The target is molybdenum-containing formylmethanofuran dehydrogenase 1 subunit C, from Methanosarcinaceae.

Target sequence: MGFGQFLTEPEFKLIIVTHRDVFQNTAQENSRFGEQYAERSSVIRLDKDDMKKMGVKAGDLVVAKNASGRVVLKAESSTLEQSHPGTAFMINGPWANALVAADTGGTGVPAFKNIEVMLSRSKGEKVTSLAELI

Starting minibinder sequence: HERRRISRRVPEEELEEGLEEIEEEYLYEILEYIRKGGEILDVDVRIRKDGDYKIIEIELVIEEEFRL

Predicted complex (target, then binder):
Amino acid sequence: MGFGQFLTEPEFKLIIVTHRDVFQNTAQENSRFGEQYAERSSVIRLDKDDMKKMGVKAGDLVVAKNASGRVVLKAESSTLEQSHPGTAFMINGPWANALVAADTGGTGVPAFKNIEVMLSRSKGEKVTSLAELI
Amino acid sequence: HERRRISRRVPEEELEEGLEEIEEEYLYEILEYIRKGGEILDVDVRIRKDGDYKIIEIELVIEEEFRL
Repeated sequence: MGFGQFLTEPEFKLIIVTHRDVFQNTAQENSRFGEQYAERSSVIRLDKDDMKKMGVKAGDLVVAKNASGRVVLKAESSTLEQSHPGTAFMINGPWANALVAADTGGTGVPAFKNIEVMLSRSKGEKVTSLAELI
Repeated sequence: HERRRISRRVPEEELEEGLEEIEEEYLYEILEYIRKGGEILDVDVRIRKDGDYKIIEIELVIEEEFRL
């Protein structure tokens, strides 16, 4: 019986690699940084072939979830020429942190810990607000 | 731990473009390590002034995954 296929979006397993935002370190971005940082931090960069498989276009909203949490993100295509199926990139921040286990010690979670998630298209949800994450 | 360093020297007026370019370069480094089964433990990003230029430096701290 195909109830799941009719009632839910297909889910795709991915690994999210998080990295520091290189613009965060510019001394001259102190006052404008917060809104731009939130925008960059709520984006997931997907391999272009993975986007085709998922039926996702740049600008679409996606749900990433695992045992630790669930977050709605904006999908954009990867800027890398070399394809990286199964791997996606996100900037370190509250959106990525929602998918990381809270009990990792608090002494410094590695900034680039590989995060396993299931990704699916959003059914009309908006990008998770920063207020919901804090 | 192993340390890898990527740097770029850019004119001050090209800082934003230089940051975008070096970001792509270090994402390629990360991708290569992930494909080998490695793990990135830390990334340090520094920008310093060198006259009319800026030096962008990224240092990756990497761990090889071996089962003992």

Every structure here, and every gain, loss or tie, is computed rather than measured.

## Round 1

What do p.Ile34Thr, p.Asp42Trp and p.Val45Tyr do to the starting binder?

Predicted binding is about the same, so the start remains the running best. Thr34 only grazes target Val17, where isoleucine packed, and Trp42 gives up a salt bridge to target Arg20. Tyr45 adds packing against that arginine, perhaps compensating, although binder positions 45 and 26 lose hydrogen bonds to target Asn25 and His19, respectively.

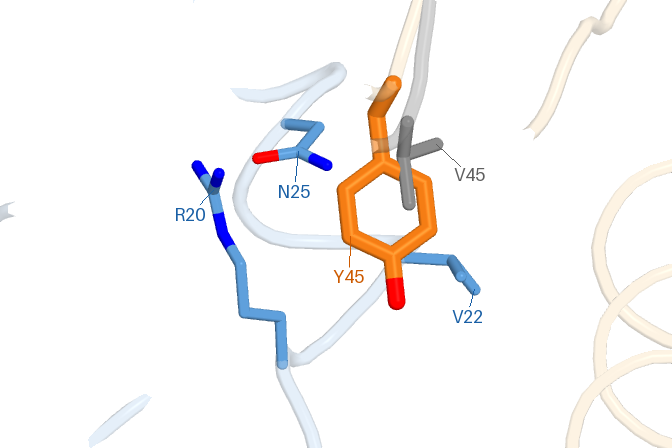
The p.Val45Tyr site, with the old side chain gray, the new one orange, and target Arg20, Val22 and Asn25 blue. Each close-up shows one of several predicted models, with close polar atoms joined by dashes; the text goes by what most predictions agree on, which may be fewer bonds.

## Round 2

How does the binder's helix take p.Leu27Pro, p.Ile34Leu and p.Arg35Val?

The variant ranks lower and cannot be placed reliably on the target. Leu27 had rested against target His19, Leu80 and Phe89. Proline plausibly costs that packing and distorts the helix, though its effect is not isolated.

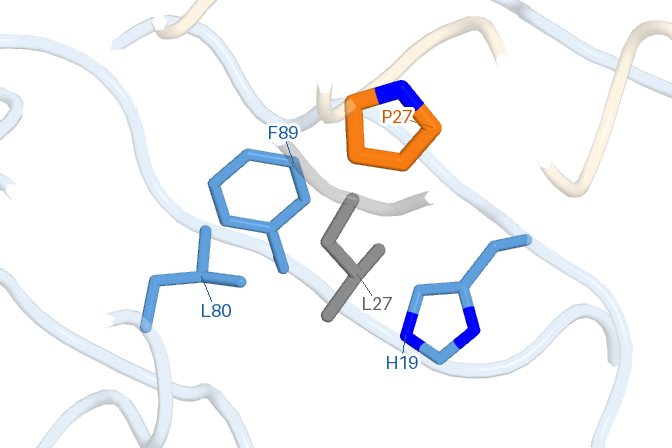
The p.Leu27Pro site beside target His19, Leu80 and Phe89.

## Round 3

What follows from p.Glu16Leu, p.Leu19Met and p.Tyr26Ser?

Predicted binding is weaker, and the binder's position is uncertain. Glu16 and Leu19 had touched target Phe23, while Tyr26 lay against target His19 and Val22 and hydrogen-bonded to His19 and the Arg20 backbone. Serine's much shorter reach is one possible cause.

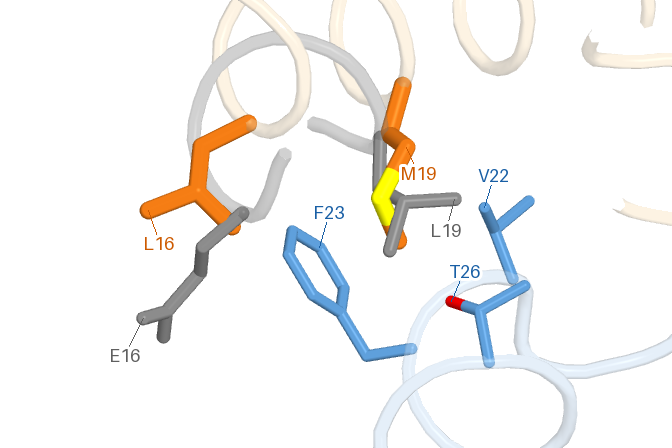
The p.Leu19Met and p.Glu16Leu sites near target Val22, Phe23 and Thr26.

## Round 4

Does reversing a charge with p.Glu63Arg matter?

The rank hardly moves. Neither side chain at this position on the binder's third strand keeps contact with the target, which probably explains the tie.

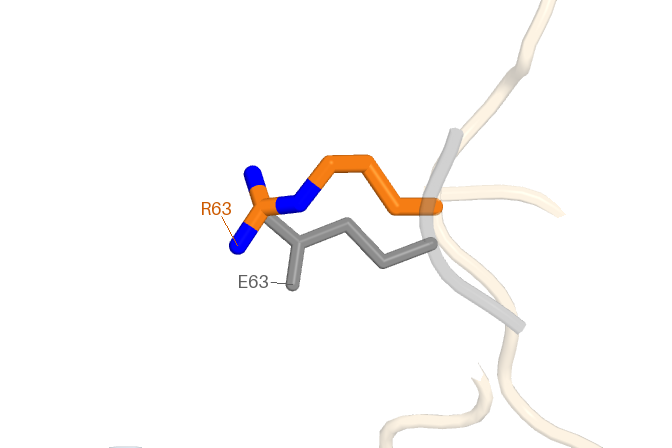
The p.Glu63Arg site, with no target residue near enough to draw.

## Round 5

How do p.Glu23Ala, p.Leu27Gln and p.Leu31Phe fare together?

They make a poorer predicted binder, with no dependable model of the complex. Ala23 removes a negative charge near target Asp21, but both leucines had packed against target Phe89 and its neighbors. Making one polar and the other bulkier may outweigh any relief from repulsion.

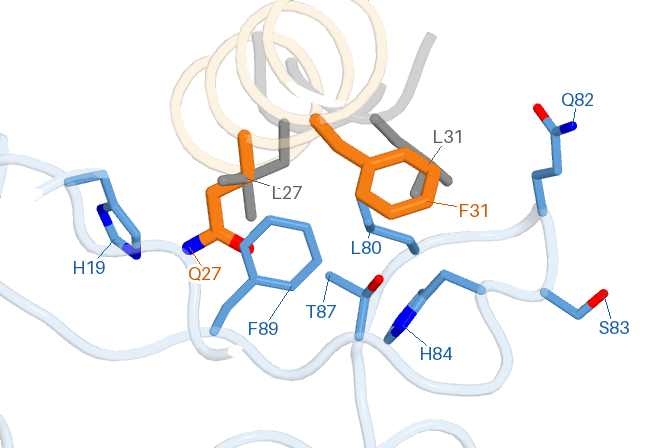
The p.Leu31Phe and p.Leu27Gln sites among target His19, Leu80, His84 and Phe89.

## Round 6

What happens when p.Arg35Lys trades one positive side chain for another?

Predicted binding is essentially unchanged. Lys35 loses arginine's hydrogen bond to the target's Ser83 backbone and only brushes Gln82, while binder Ile47 gains contact with target Asn25. That hydrogen bond seems dispensable here.

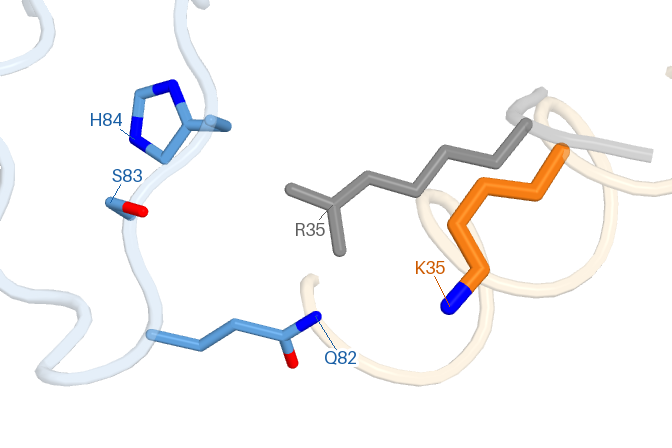
The p.Arg35Lys site beside target Gln82, Ser83 and His84.

## Round 7

Where do p.Glu16Tyr, p.Tyr28Ile and p.Glu39Asn leave the design?

It ranks about level, although its placement is unreliable. Glu16 had touched target Phe23, Glu39 had skimmed target Lys113, and Tyr28 had packed and hydrogen-bonded along the target's Leu80–Gln82 loop. The contacts do not explain the tie.

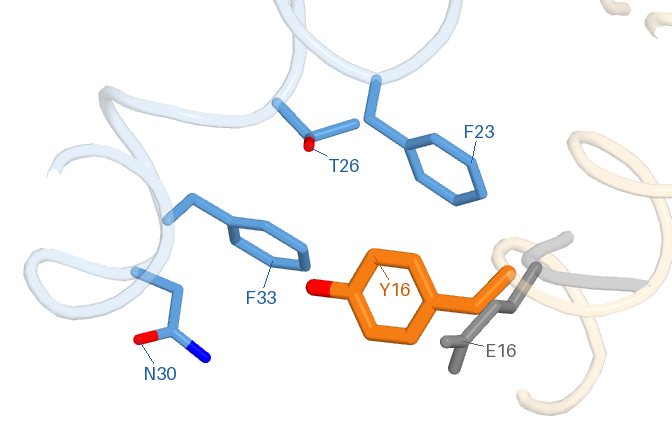
The p.Glu16Tyr site near target Phe23, Thr26, Asn30 and Phe33.

## Round 8

What comes of p.Tyr28Ser, p.Arg35Gln and p.Lys54Tyr?

Predicted binding is stronger, and all three substitutions enter the running best. Ser28 largely lets go of the target loop, while Gln35 hydrogen-bonds to target Gln82 in place of the Ser83 backbone. Tyr54 reaches target Glu29, where lysine had no lasting contact. Binder Leu31, Ile34 and Ile47 also gain packing, though Tyr26 loses its hydrogen bond to target His19. No single substitution can take the credit.

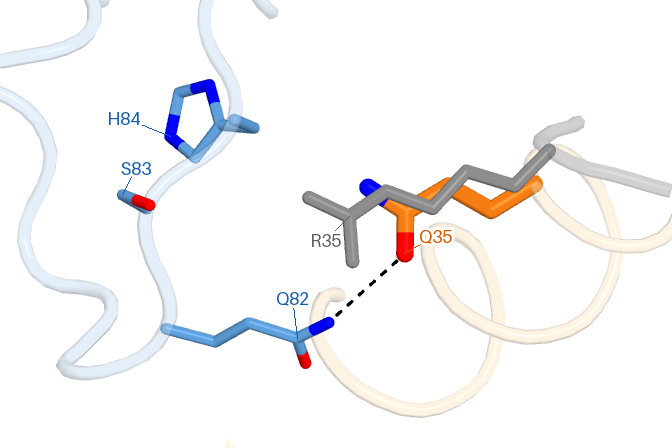
The p.Arg35Gln site beside target Gln82, Ser83 and His84.

## Round 9

How does this running best respond to p.Leu19Phe, p.Leu27Arg and p.Asp42Leu?

The variant ranks lower, with no trustworthy bound structure. Asp42 had scarcely met the target, making the leucines likelier causes. Arg27 would bring charge to target His19, Leu80 and Phe89, and Phe19 may crowd target Phe23, Thr26 and Phe33.

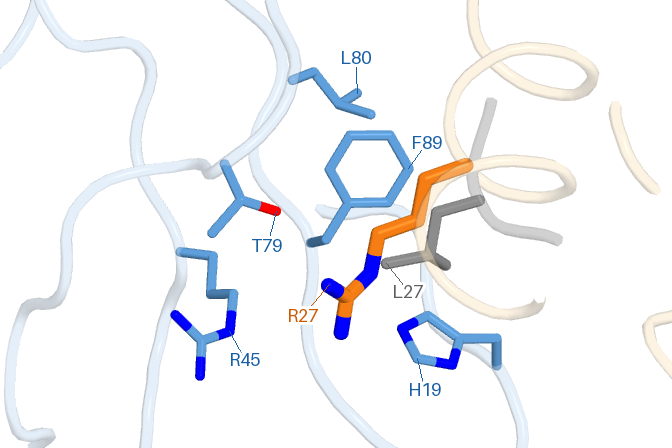
The p.Leu27Arg site among target His19, Arg45, Leu80 and Phe89.

## Round 10

What is the effect of p.Glu20Gln, p.Glu24Arg and p.Val43Arg?

The result is a near tie, and none is kept. Gln20 loosens contact with target Phe23, while Arg24 still meets target Thr79. Arg43 keeps the backbone hydrogen bond to target Arg20, bonds to the target's Thr18 backbone and lies against its His19 and Phe112. Binder Ile30 loses contact with that phenylalanine, so gains and losses may cancel.

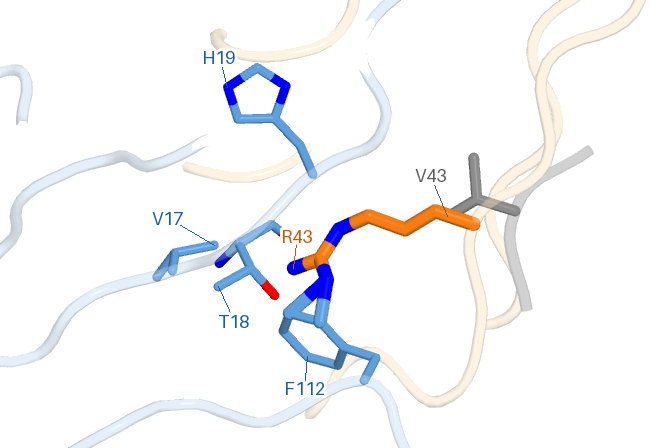
The p.Val43Arg site near target Val17, Thr18, His19 and Phe112.

## Round 11

What about p.Leu27Tyr, p.Tyr54His and p.Ile58Leu?

This is a poorer predicted binder, and its contacts are uncertain. Tyrosine may fit badly in leucine's place against target His19, Leu80 and Phe89. Replacing Tyr54, which leaned on target Glu29, could also contribute, whereas Ile58 had only skimmed target Val22.

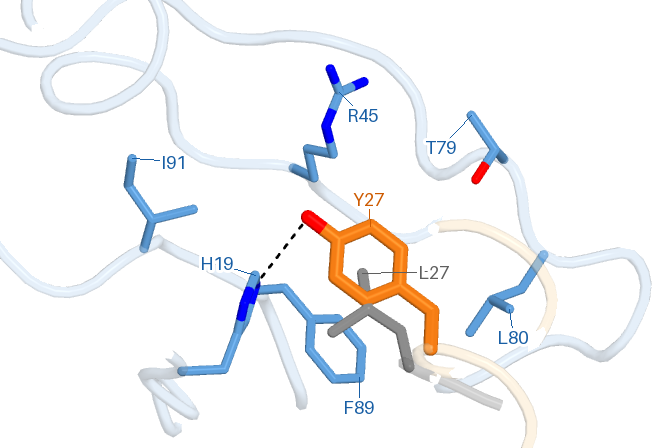
The p.Leu27Tyr site among target His19, Leu80, Phe89 and Ile91.

## Round 12

What does p.Val43Asp do on its own?

Predicted binding is far stronger, giving a new running best. Asp43 retains the backbone hydrogen bond to target Arg20 and adds salt bridges with target Arg20 and Lys113. Binder Val45 also gains packing on that arginine, while binder Glu24, Ile30 and Ile34 lose some packing. The gain belongs to this substitution, most likely because its carboxylate complements a positive patch.

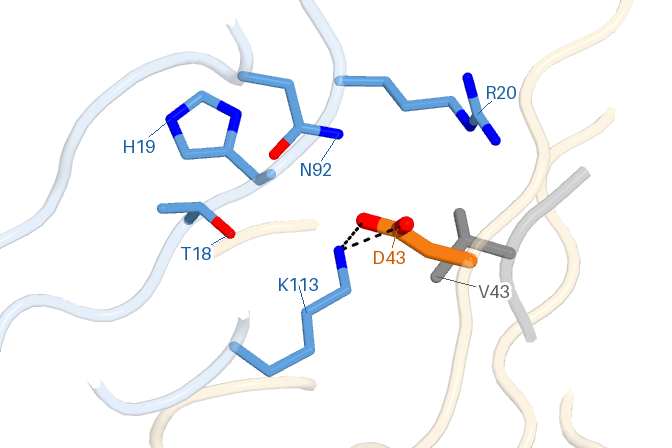
The p.Val43Asp site near target Arg20, Asn92 and Lys113.

## Round 13

How do p.Glu16Trp, p.Glu23Lys and p.Glu24Tyr play out?

The design ranks about the same, so the running best stands. Trp16 adds target Phe23 to its contact with Phe33, and Lys23 ends the like-charge pairing with target Asp21. Tyr24 settles against target Leu80 and hydrogen-bonds to the neighboring Glu81 backbone. These contacts look favorable and leave the tie unexplained.

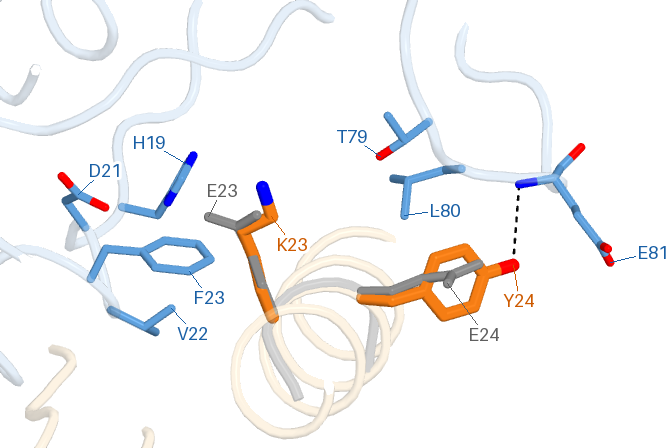
The p.Glu23Lys and p.Glu24Tyr sites near target Asp21, Val22, Leu80 and Glu81.

## Round 14

What results from p.Leu15Tyr, p.Leu19Phe and p.Leu41Thr?

Predicted binding is far weaker, and no convincing placement emerges. Leu15 and Leu19 had shared target Phe33, with Leu19 also against target Val22, Phe23 and Thr26, while Leu41 made only glancing contact. Aromatic rings may overfill this patch, though the substitutions' effects cannot be separated.

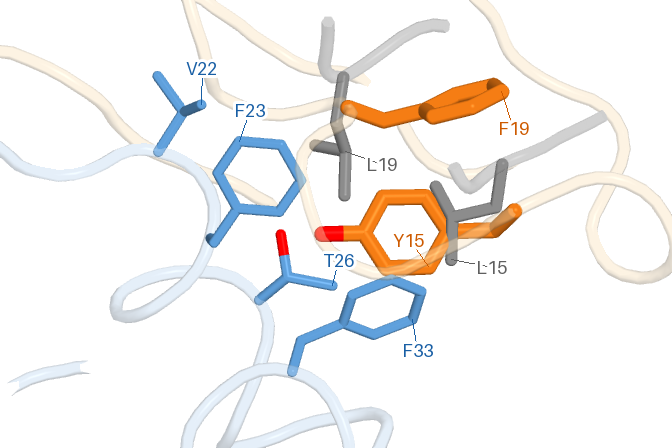
The p.Leu19Phe and p.Leu15Tyr sites, overlaid on the earlier design's pose, with target Val22, Phe23, Thr26 and Phe33.

## Round 15

How does the binder's second strand take p.Asp43Val, p.Val45Ile and p.Ile47Val?

The variant ranks lower. Ile45 and Val47 keep their predecessors' partners, but Val43 trades the salt bridges for packing on target Ala111 and Phe112. Given round 12, the lost charge is the likely cause, despite new contacts from binder Ile40 and Lys49.

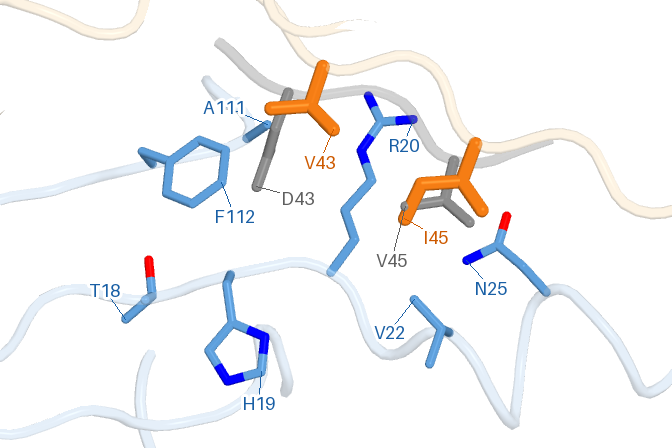
The p.Asp43Val and p.Val45Ile sites near target Arg20, Val22, Asn25, Ala111 and Phe112.

## Round 16

What happens when p.Glu24Tyr, p.Ile47Val and p.Glu63Arg are combined?

They give a better predicted binder, and all are kept. Where glutamate hardly reached, Tyr24 packs against target Thr79 and Leu80 and hydrogen-bonds to the Glu81 backbone. Val47 still meets target Asn25 and Thr26, and Arg63 has no persistent partner. Tyr24 is a plausible contributor, but it also appears in the tie of round 13, so its benefit may depend on context.

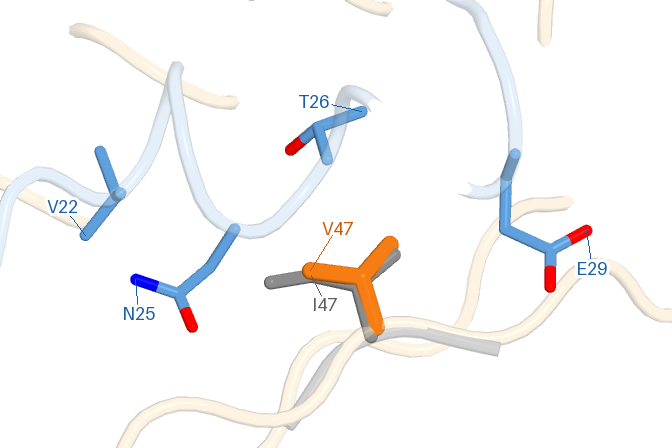
The p.Ile47Val site near target Val22, Asn25, Thr26 and Glu29.

## What the target wants

The round 16 design is the overall best and ranks far higher than the start. It carries p.Glu24Tyr, p.Tyr28Ser, p.Arg35Gln, p.Val43Asp, p.Ile47Val, p.Lys54Tyr and p.Glu63Arg, and its interface is confidently modelled.

Final sequence: HERRRISRRVPEEELEEGLEEIEYEYLSEILEYIQKGGEILDDDVRVRKDGDYYIIEIELVIREEFRL

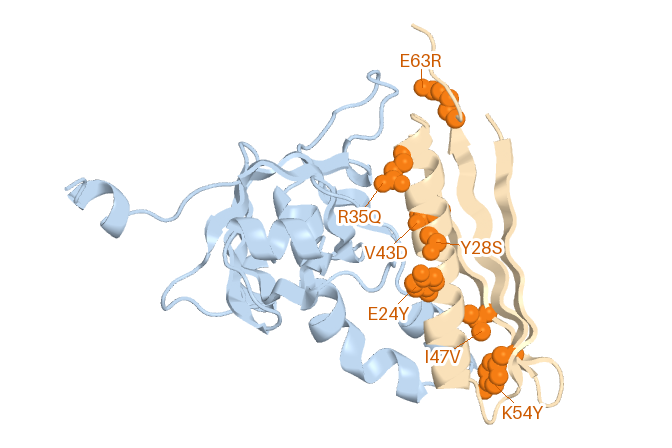
The final complex, with the target pale blue, the binder pale orange and side chains that differ from the start as orange spheres.

Most clearly, the predictions favor aspartate at binder position 43, which in the final model has a salt bridge to target Lys113 and a backbone hydrogen bond to target Arg20. Beside it, compact hydrophobic side chains at 45 and 47 cover target Arg20, Val22, Asn25 and Thr26.

On the binder's helix, they favor keeping leucines at 15 and 19 against target Phe33, leucines at 27 and 31 against target Leu80 and Phe89, and Tyr26 against target His19 and Val22. Binder Tyr24 and Gln35 supply hydrogen bonds to the target's Glu81–Ser83 stretch, and binder Tyr54 rests on target Glu29. These preferences all come from grouped substitutions and are less certain.

The predictions argue against removing the charge at binder position 43, putting proline, polar or aromatic residues at 27, or enlarging the other interface leucines into aromatics. Extra contacts alone do not ensure stronger predicted binding.